The site on the probable Fe(2+)-trafficking protein of Wigglesworthia glossinidia brevipalpis posed a mixed chemical problem: aromatic rings, prolines and aliphatic side chains lay on loops, beside helices bearing charges of both signs. A binder had to cover the greasy parts while accommodating their polar neighbours.

Target sequence: MKRNIFCHFMKNFHERLDFPPYPGSIGKKIYKNISKKAWEIWKNHQTILINEKQLNMLNKKDRKTIEIEMINFLFKNK

Starting minibinder, 87 residues: SLEALAAFLQEVRREVNRIAARTKREGRLSSYDMDRLMYNLFTTGDIKDEVNELVAEYGLQKDPLAQRSIALTHEIAAKINAIPAAN

Predicted structure:
Amino acid sequence: MKRNIFCHFMKNFHERLDFPPYPGSIGKKIYKNISKKAWEIWKNHQTILINEKQLNMLNKKDRKTIEIEMINFLFKNK
Amino acid sequence: SLEALAAFLQEVRREVNRIAARTKREGRLSSYDMDRLMYNLFTTGDIKDEVNELVAEYGLQKDPLAQRSIALTHEIAAKINAIPAAN
Repeated sequence: MKRNIFCHFMKNFHERLDFPPYPGSIGKKIYKNISKKAWEIWKNHQTILINEKQLNMLNKKDRKTIEIEMINFLFKNK
Repeated sequence: SLEALAAFLQEVRREVNRIAARTKREGRLSSYDMDRLMYNLFTTGDIKDEVNELVAEYGLQKDPLAQRSIALTHEIAAKINAIPAAN
């Protein structure tokens, strides 16, 4: 398995993640297409979002809010 | 099944406990372990939803395993939130 991948978010080759960082098919998509560097940027954004919105990860709606934002952040146009 | 979900929660708890112990021993939380904690927190939430769906479908509101499993999801989340990210 290559150490670098073409990162969709960065639009360039960057070091890959060590494992799928999110469960399910979305996590597999992230693992294949999103670099470690991009994931770190998302994690910083996620922390801000959780704190600003007071999200509880045991709450299904709150997990869905994060999931939707994650997909938009990592894969949508900028 | 409820038994499978309960067993999986025990596996999640074991990993969270290992990470907590490693963080205390080393005085910091590694990026790898932080990724594992985030993964496990989302997984715990998803398992809680599945337990609640089984409870509703099969009338298991008073089933001891269902009650313990829900309590365990809260315990796991509390343990993760107690791990200092900056210590």

The binder's second helix supplied most of the interface, running from target F19 and K43, past Y22 and P23, to L58 and R63. Its third helix also met target L58. Every structure and binding effect here came from computation, and none was measured. Each candidate was built on the best design so far, the reference, and compared with it.

The first candidate was F42V/A77V. Binder F42 had nestled among target Y22, P23, M57, R63 and I66, while A77, on the binder's third helix, met target L58. With both swaps in place, predicted binding fell. V77 still met L58, but V42 reached only Y22 and P23, and hydrogen bonds to target W39 and E40 disappeared. Losing the ring's reach was a plausible cause, though neither swap was tested alone.

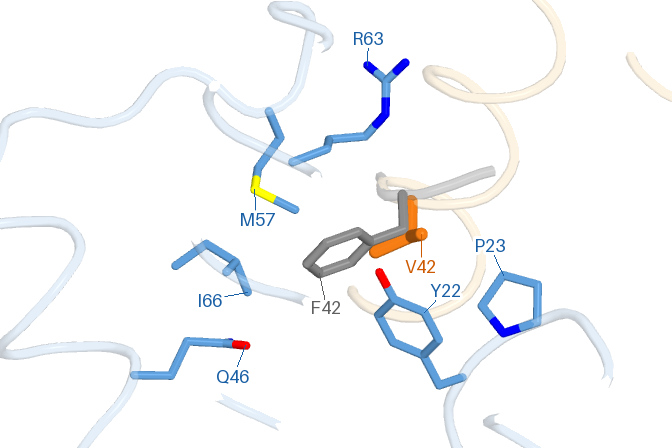
F42V, with the old side chain in gray, the new one in orange, and target Y22, P23, Q46, M57, R63 and I66 in blue. Throughout, dashed lines are the polar contacts of just the one model drawn; a bond that most other predictions lack is treated as absent in the text.

M38T changed a second-helix methionine that lay against target K43. For this variant, binding was expected to be weaker than the reference's. Threonine only grazed target Q46, and binder D35 lost its hydrogen bond to target W39. The short, branched side chain probably could not fill the space as flexible methionine had.

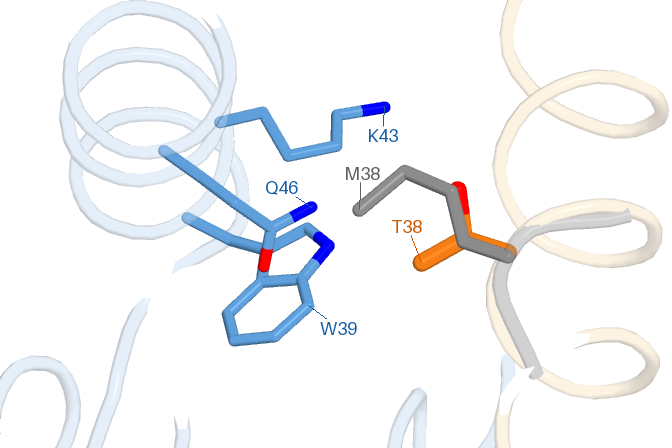
M38T beside target W39, K43 and Q46.

T43K replaced a second-helix threonine that just brushed target P23. After the swap, the binder showed a slight gain in predicted affinity, and this became the reference. The lysine rested on P23, perhaps using its long hydrocarbon stem to cover the ring. Binder Y32 and F42 picked up target D18 and Q46 respectively, although binder D35 gave up its hydrogen bond to target W39.

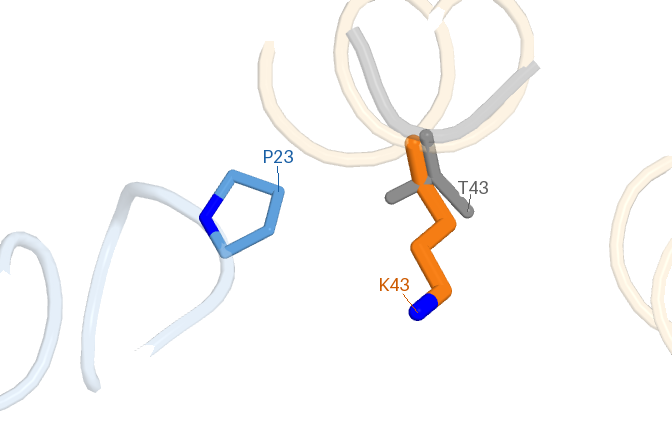
Binder swap T43K next to target P23.

H74M altered a third-helix histidine that leaned on target L58. With methionine there, computed binding dropped. The new side chain hardly reached L58, while binder F42 let go of target Q46 and binder K43 of target P23. That looser packing may have contributed, but the contacts gave no firm explanation.

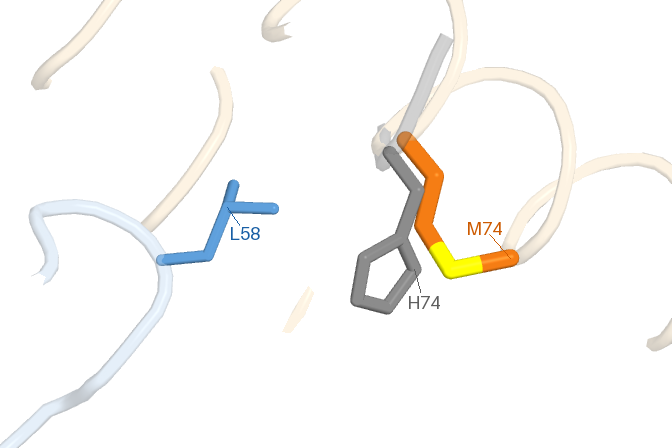
H74M and target L58.

G45W put the largest side chain on a second-helix glycine whose backbone hydrogen-bonded to target R63. The variant was expected to bind far more weakly than the reference. Tryptophan lay against target L58 and R63, but the backbone bond was gone, as were distant contacts from binder S31, Y32 and M38. The bulk likely levered the helix away from its close seat.

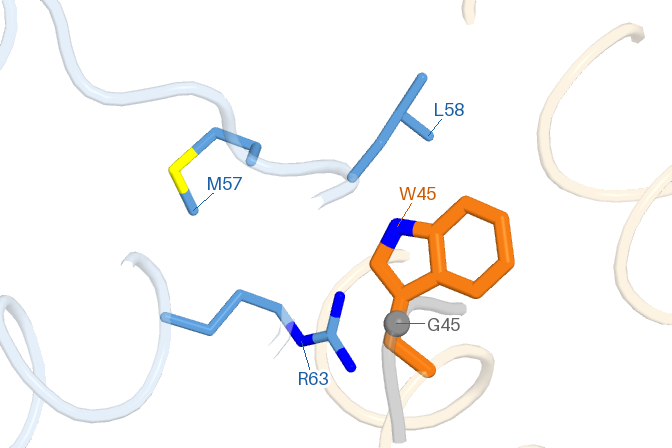
G45W among target M57, L58 and R63.

M38F exchanged the methionine lying on target K43 for an aromatic ring. After this swap, the binder showed a loss in modelled affinity. F38 still touched that lysine, and binder D35 regained its hydrogen bond to target W39, while binder K43 left target P23. Since threonine had also fared poorly, the position seemed to suit a slender, flexible chain.

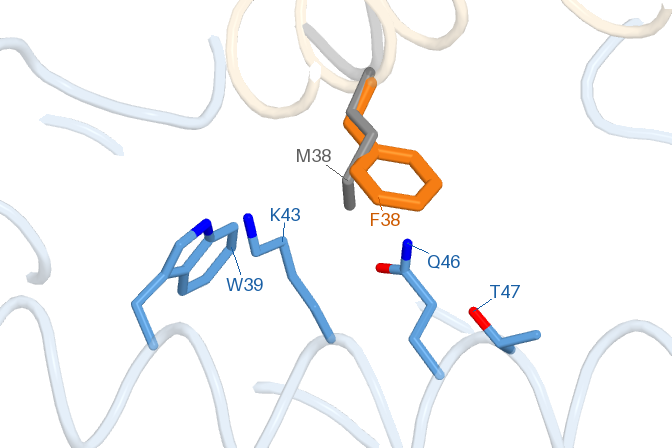
M38F with target W39, K43, Q46 and T47.

Y32R, early in the second helix, replaced a tyrosine that covered target D18 and F19. With arginine in place, predicted binding stayed level, and the reference stood. R32 kept F19 but formed no salt bridge with D18, and packing shifted around target K43 and Q46. Apparently an arginine could cover F19 about as usefully as a ring.

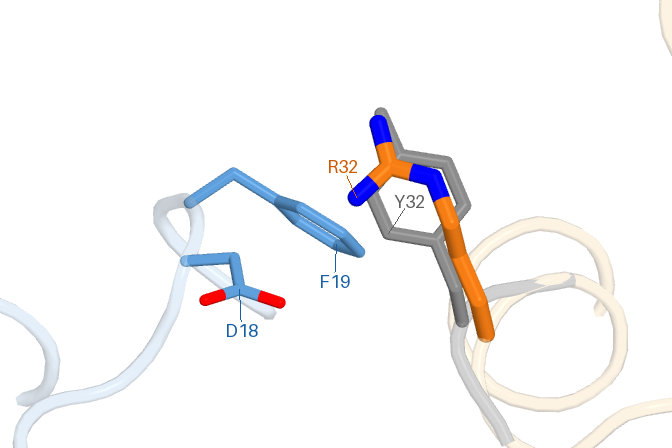
Y32R near target D18 and F19.

G45Q placed a flexible, polar side chain on the glycine whose backbone bonded to target R63. For this candidate, expected binding was far weaker than the reference's. The complex could not be modelled reliably, so there were no new contacts to interpret. Together with tryptophan, the result suggested that this position had little room for a side chain.

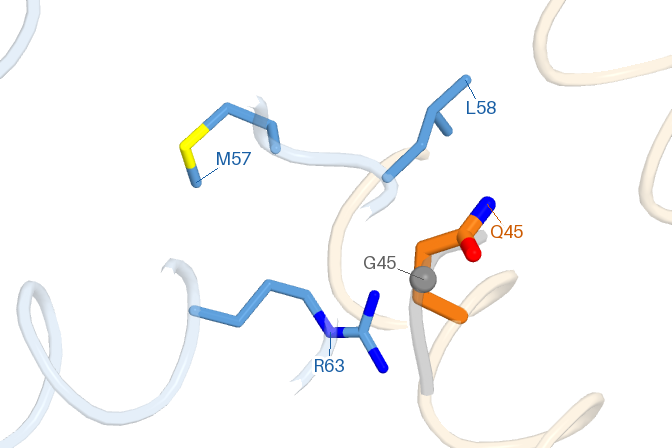
G45Q with target M57, L58 and R63.

D46F removed a second-helix aspartate that formed a salt bridge with target R63. Afterwards the binder showed a gain in predicted affinity, making T43K/D46F the reference. Phenylalanine settled onto target Y22 and P23, while binder K43 lost its contact with that proline. Burying these rings probably repaid more than the salt bridge had, especially as binder D49 still paired with target R63.

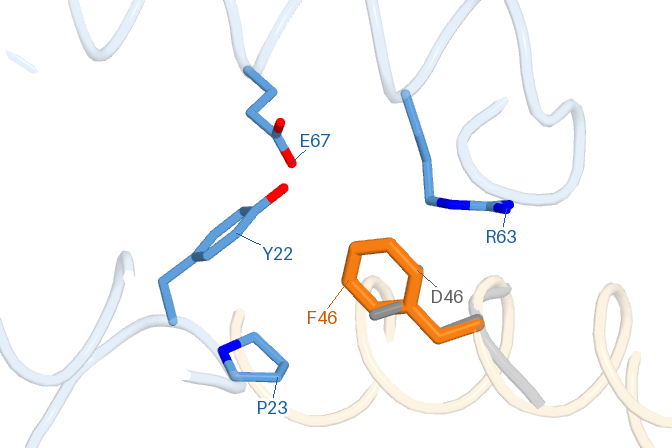
D46F amid target Y22, P23, R63 and E67.

T44I/K48L made two second-helix residues more hydrophobic, both already touching target L58. With the pair in place, computed binding held steady, and the candidate was set aside. Both new side chains stayed on L58, and binder E53 gained a salt bridge to target K60. Extra hydrocarbon around an already covered leucine seemed to add little.

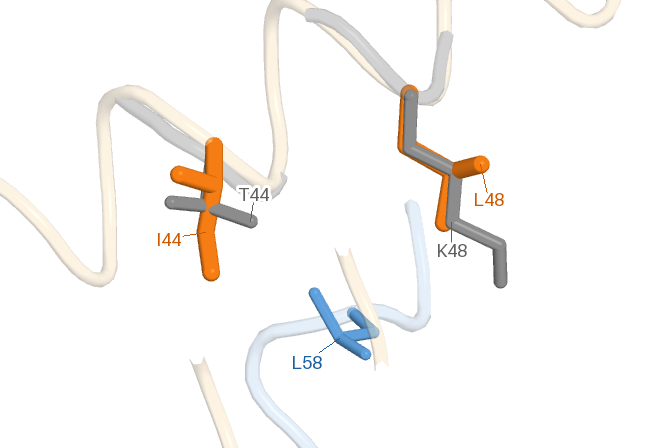
T44I/K48L around target L58.

S31K/F42L changed a serine that hydrogen-bonded to target E40 and the phenylalanine touching target Y22, P23, Q46, M57, R63 and I66. Binding was expected to be on par with the reference's, and neither swap was kept. K31 found no stable partner, while L42 retained Y22, P23 and R63. New contacts, from binder F46 to target R63 and binder E53 to target K60, may have offset the losses. Leucine reached further than valine had, though in a different background.

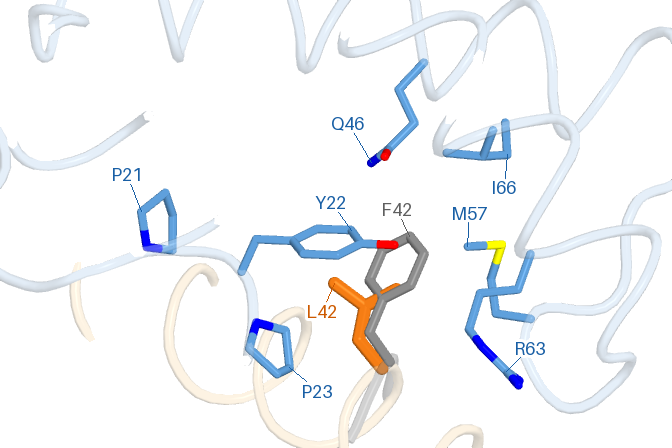
F42L with target P21, Y22, P23, Q46, M57, R63 and I66.

K48L was then tried alone, replacing the lysine that rested on target L58. After the swap, modelled affinity matched that of the reference, which remained unchanged. Leucine made the same contact, suggesting that the lysine's stem had already supplied the useful nonpolar surface.

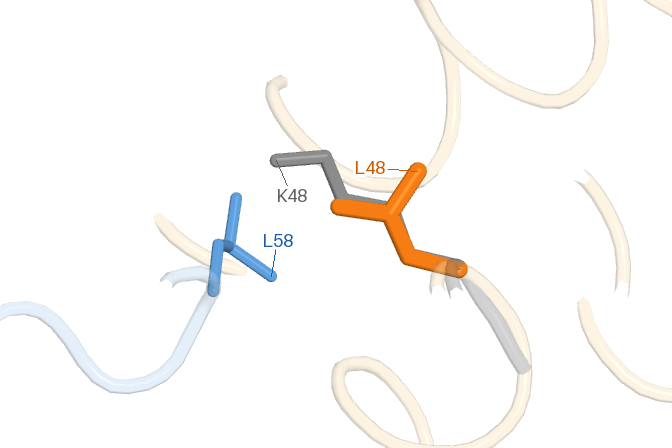
K48L beside target L58.

D35T/K48L combined that swap beside target L58 with one early in the second helix. Binder D35 had touched target F19 and formed a salt bridge with target K43, but sat near the like charge of target E40. With both swaps in place, predicted binding rose slightly, and both entered the reference. T35 lay against target F19 and P21 and hydrogen-bonded to target W39 and K43. Binder S31 also bonded to that lysine, binder F46 reached target R63, and L48 stayed on target L58. Since K48L alone had been neutral, threonine likely earned the gain, relieving repulsion while keeping polar partners.

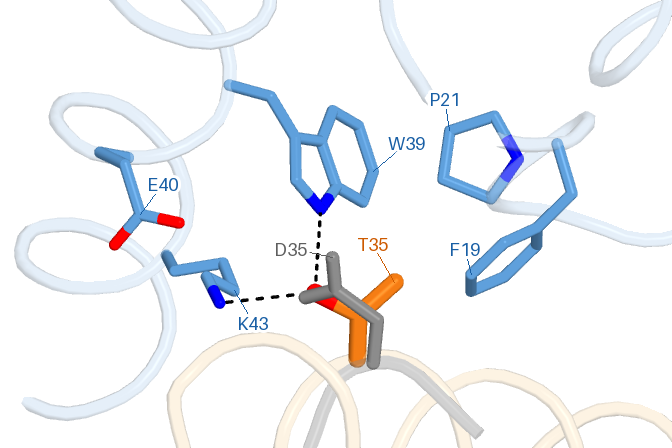
D35T among target F19, P21, W39, E40 and K43.

M34D put an acid where a second-helix methionine had skimmed target K43 and T47. The variant was expected to bind about as well as the reference, and was not retained. D34 formed a salt bridge with target K43, but binder M38 left that lysine, T35 lost its bond to target W39, and F46 slipped off target R63. The gain and the losses presumably cancelled.

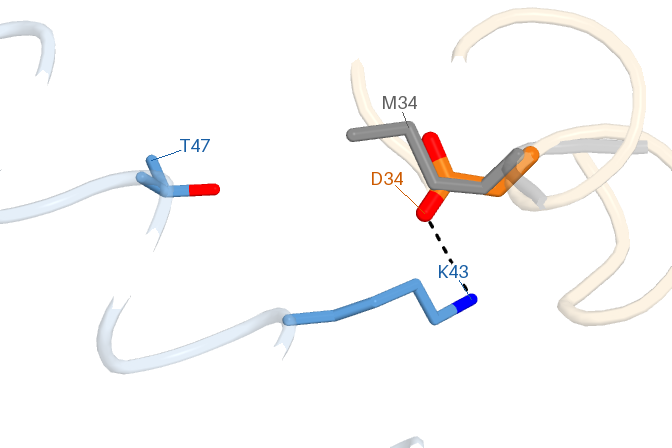
M34D near target K43 and T47.

T23A/H74R changed a first-helix threonine with no lasting target contact and the histidine on target L58. After these swaps, the binder showed parity in computed affinity, and the reference stood. A23 remained uninvolved, R74 only grazed L58, and binder T35 lost its bond to target W39. The contacts did not explain why arginine was tolerated here when methionine earlier was not.

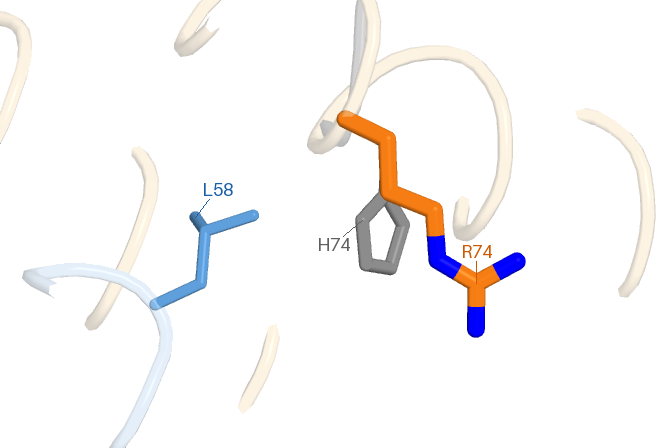
H74R and target L58.

Y39W/H74I enlarged the second-helix tyrosine lying across target P21, Y22 and P23, and again replaced the histidine on target L58. With both in place, predicted binding was about level, so neither was carried forward. The tryptophan covered the same loop residues, while I74 scarcely met L58. Binder K43 regained target P23 as binder F46 lost target R63. Either aromatic seemed able to cover the loop, though the pairing could have hidden opposing effects.

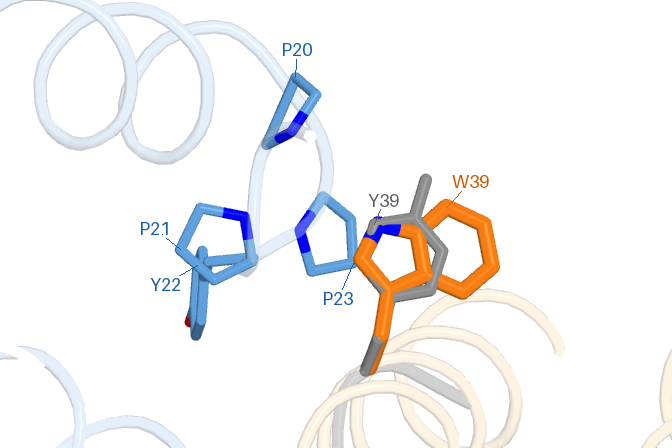
Binder swap Y39W with target P20, P21, Y22 and P23.

T73I/A78Q altered the third helix, where T73 lightly brushed target L58 and A78 had no consistent partner. Expected binding was comparable to the reference's, and the swaps were left out. I73 made fuller contact with L58 and Q78 stayed free, while binder M38 lost target K43 and binder F46 lost target Y22. Once again, more hydrocarbon around that leucine appeared to bring no net benefit.

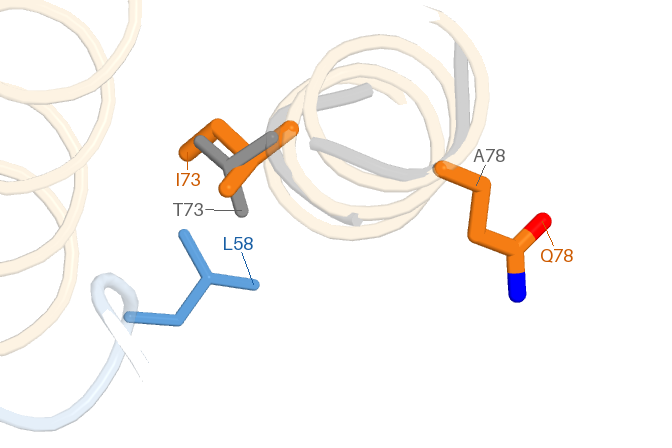
T73I/A78Q with target L58.

The best design overall carried D35T/T43K/D46F/K48L. It ranked far above the start in predicted binding, and its interface was modelled with confidence.

Final sequence: SLEALAAFLQEVRREVNRIAARTKREGRLSSYDMTRLMYNLFKTGFILDEVNELVAEYGLQKDPLAQRSIALTHEIAAKINAIPAAN

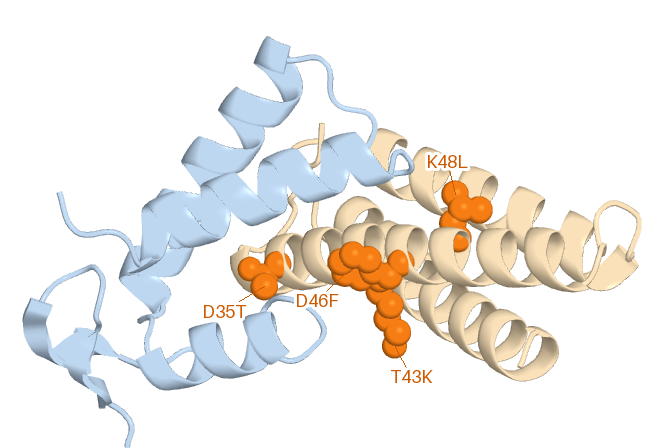
The whole final complex, with the target in pale blue, the binder in pale orange, and side chains that differ from the start as orange spheres.

The predictions favored a closely seated helix presenting broad nonpolar surfaces to the target's P21, Y22 and P23 loop. That meant aromatics at binder positions 39 and 46 and a large hydrophobe at 42, where phenylalanine also reached target M57 and I66. They preferred a small, neutral hydrogen-bonding residue at binder 35, facing target W39, E40 and K43, flexible methionine at 38 and, slightly, lysine at 43. Binder glycine 45 offered its backbone to target R63, with binder D49, never varied, supplying the countercharge. Around target L58, modest packing sufficed, and nothing tried bettered histidine at binder 74. The predictions argued against methionine there, threonine or phenylalanine at 38, probably valine at 42 and, most strongly, added bulk at 45.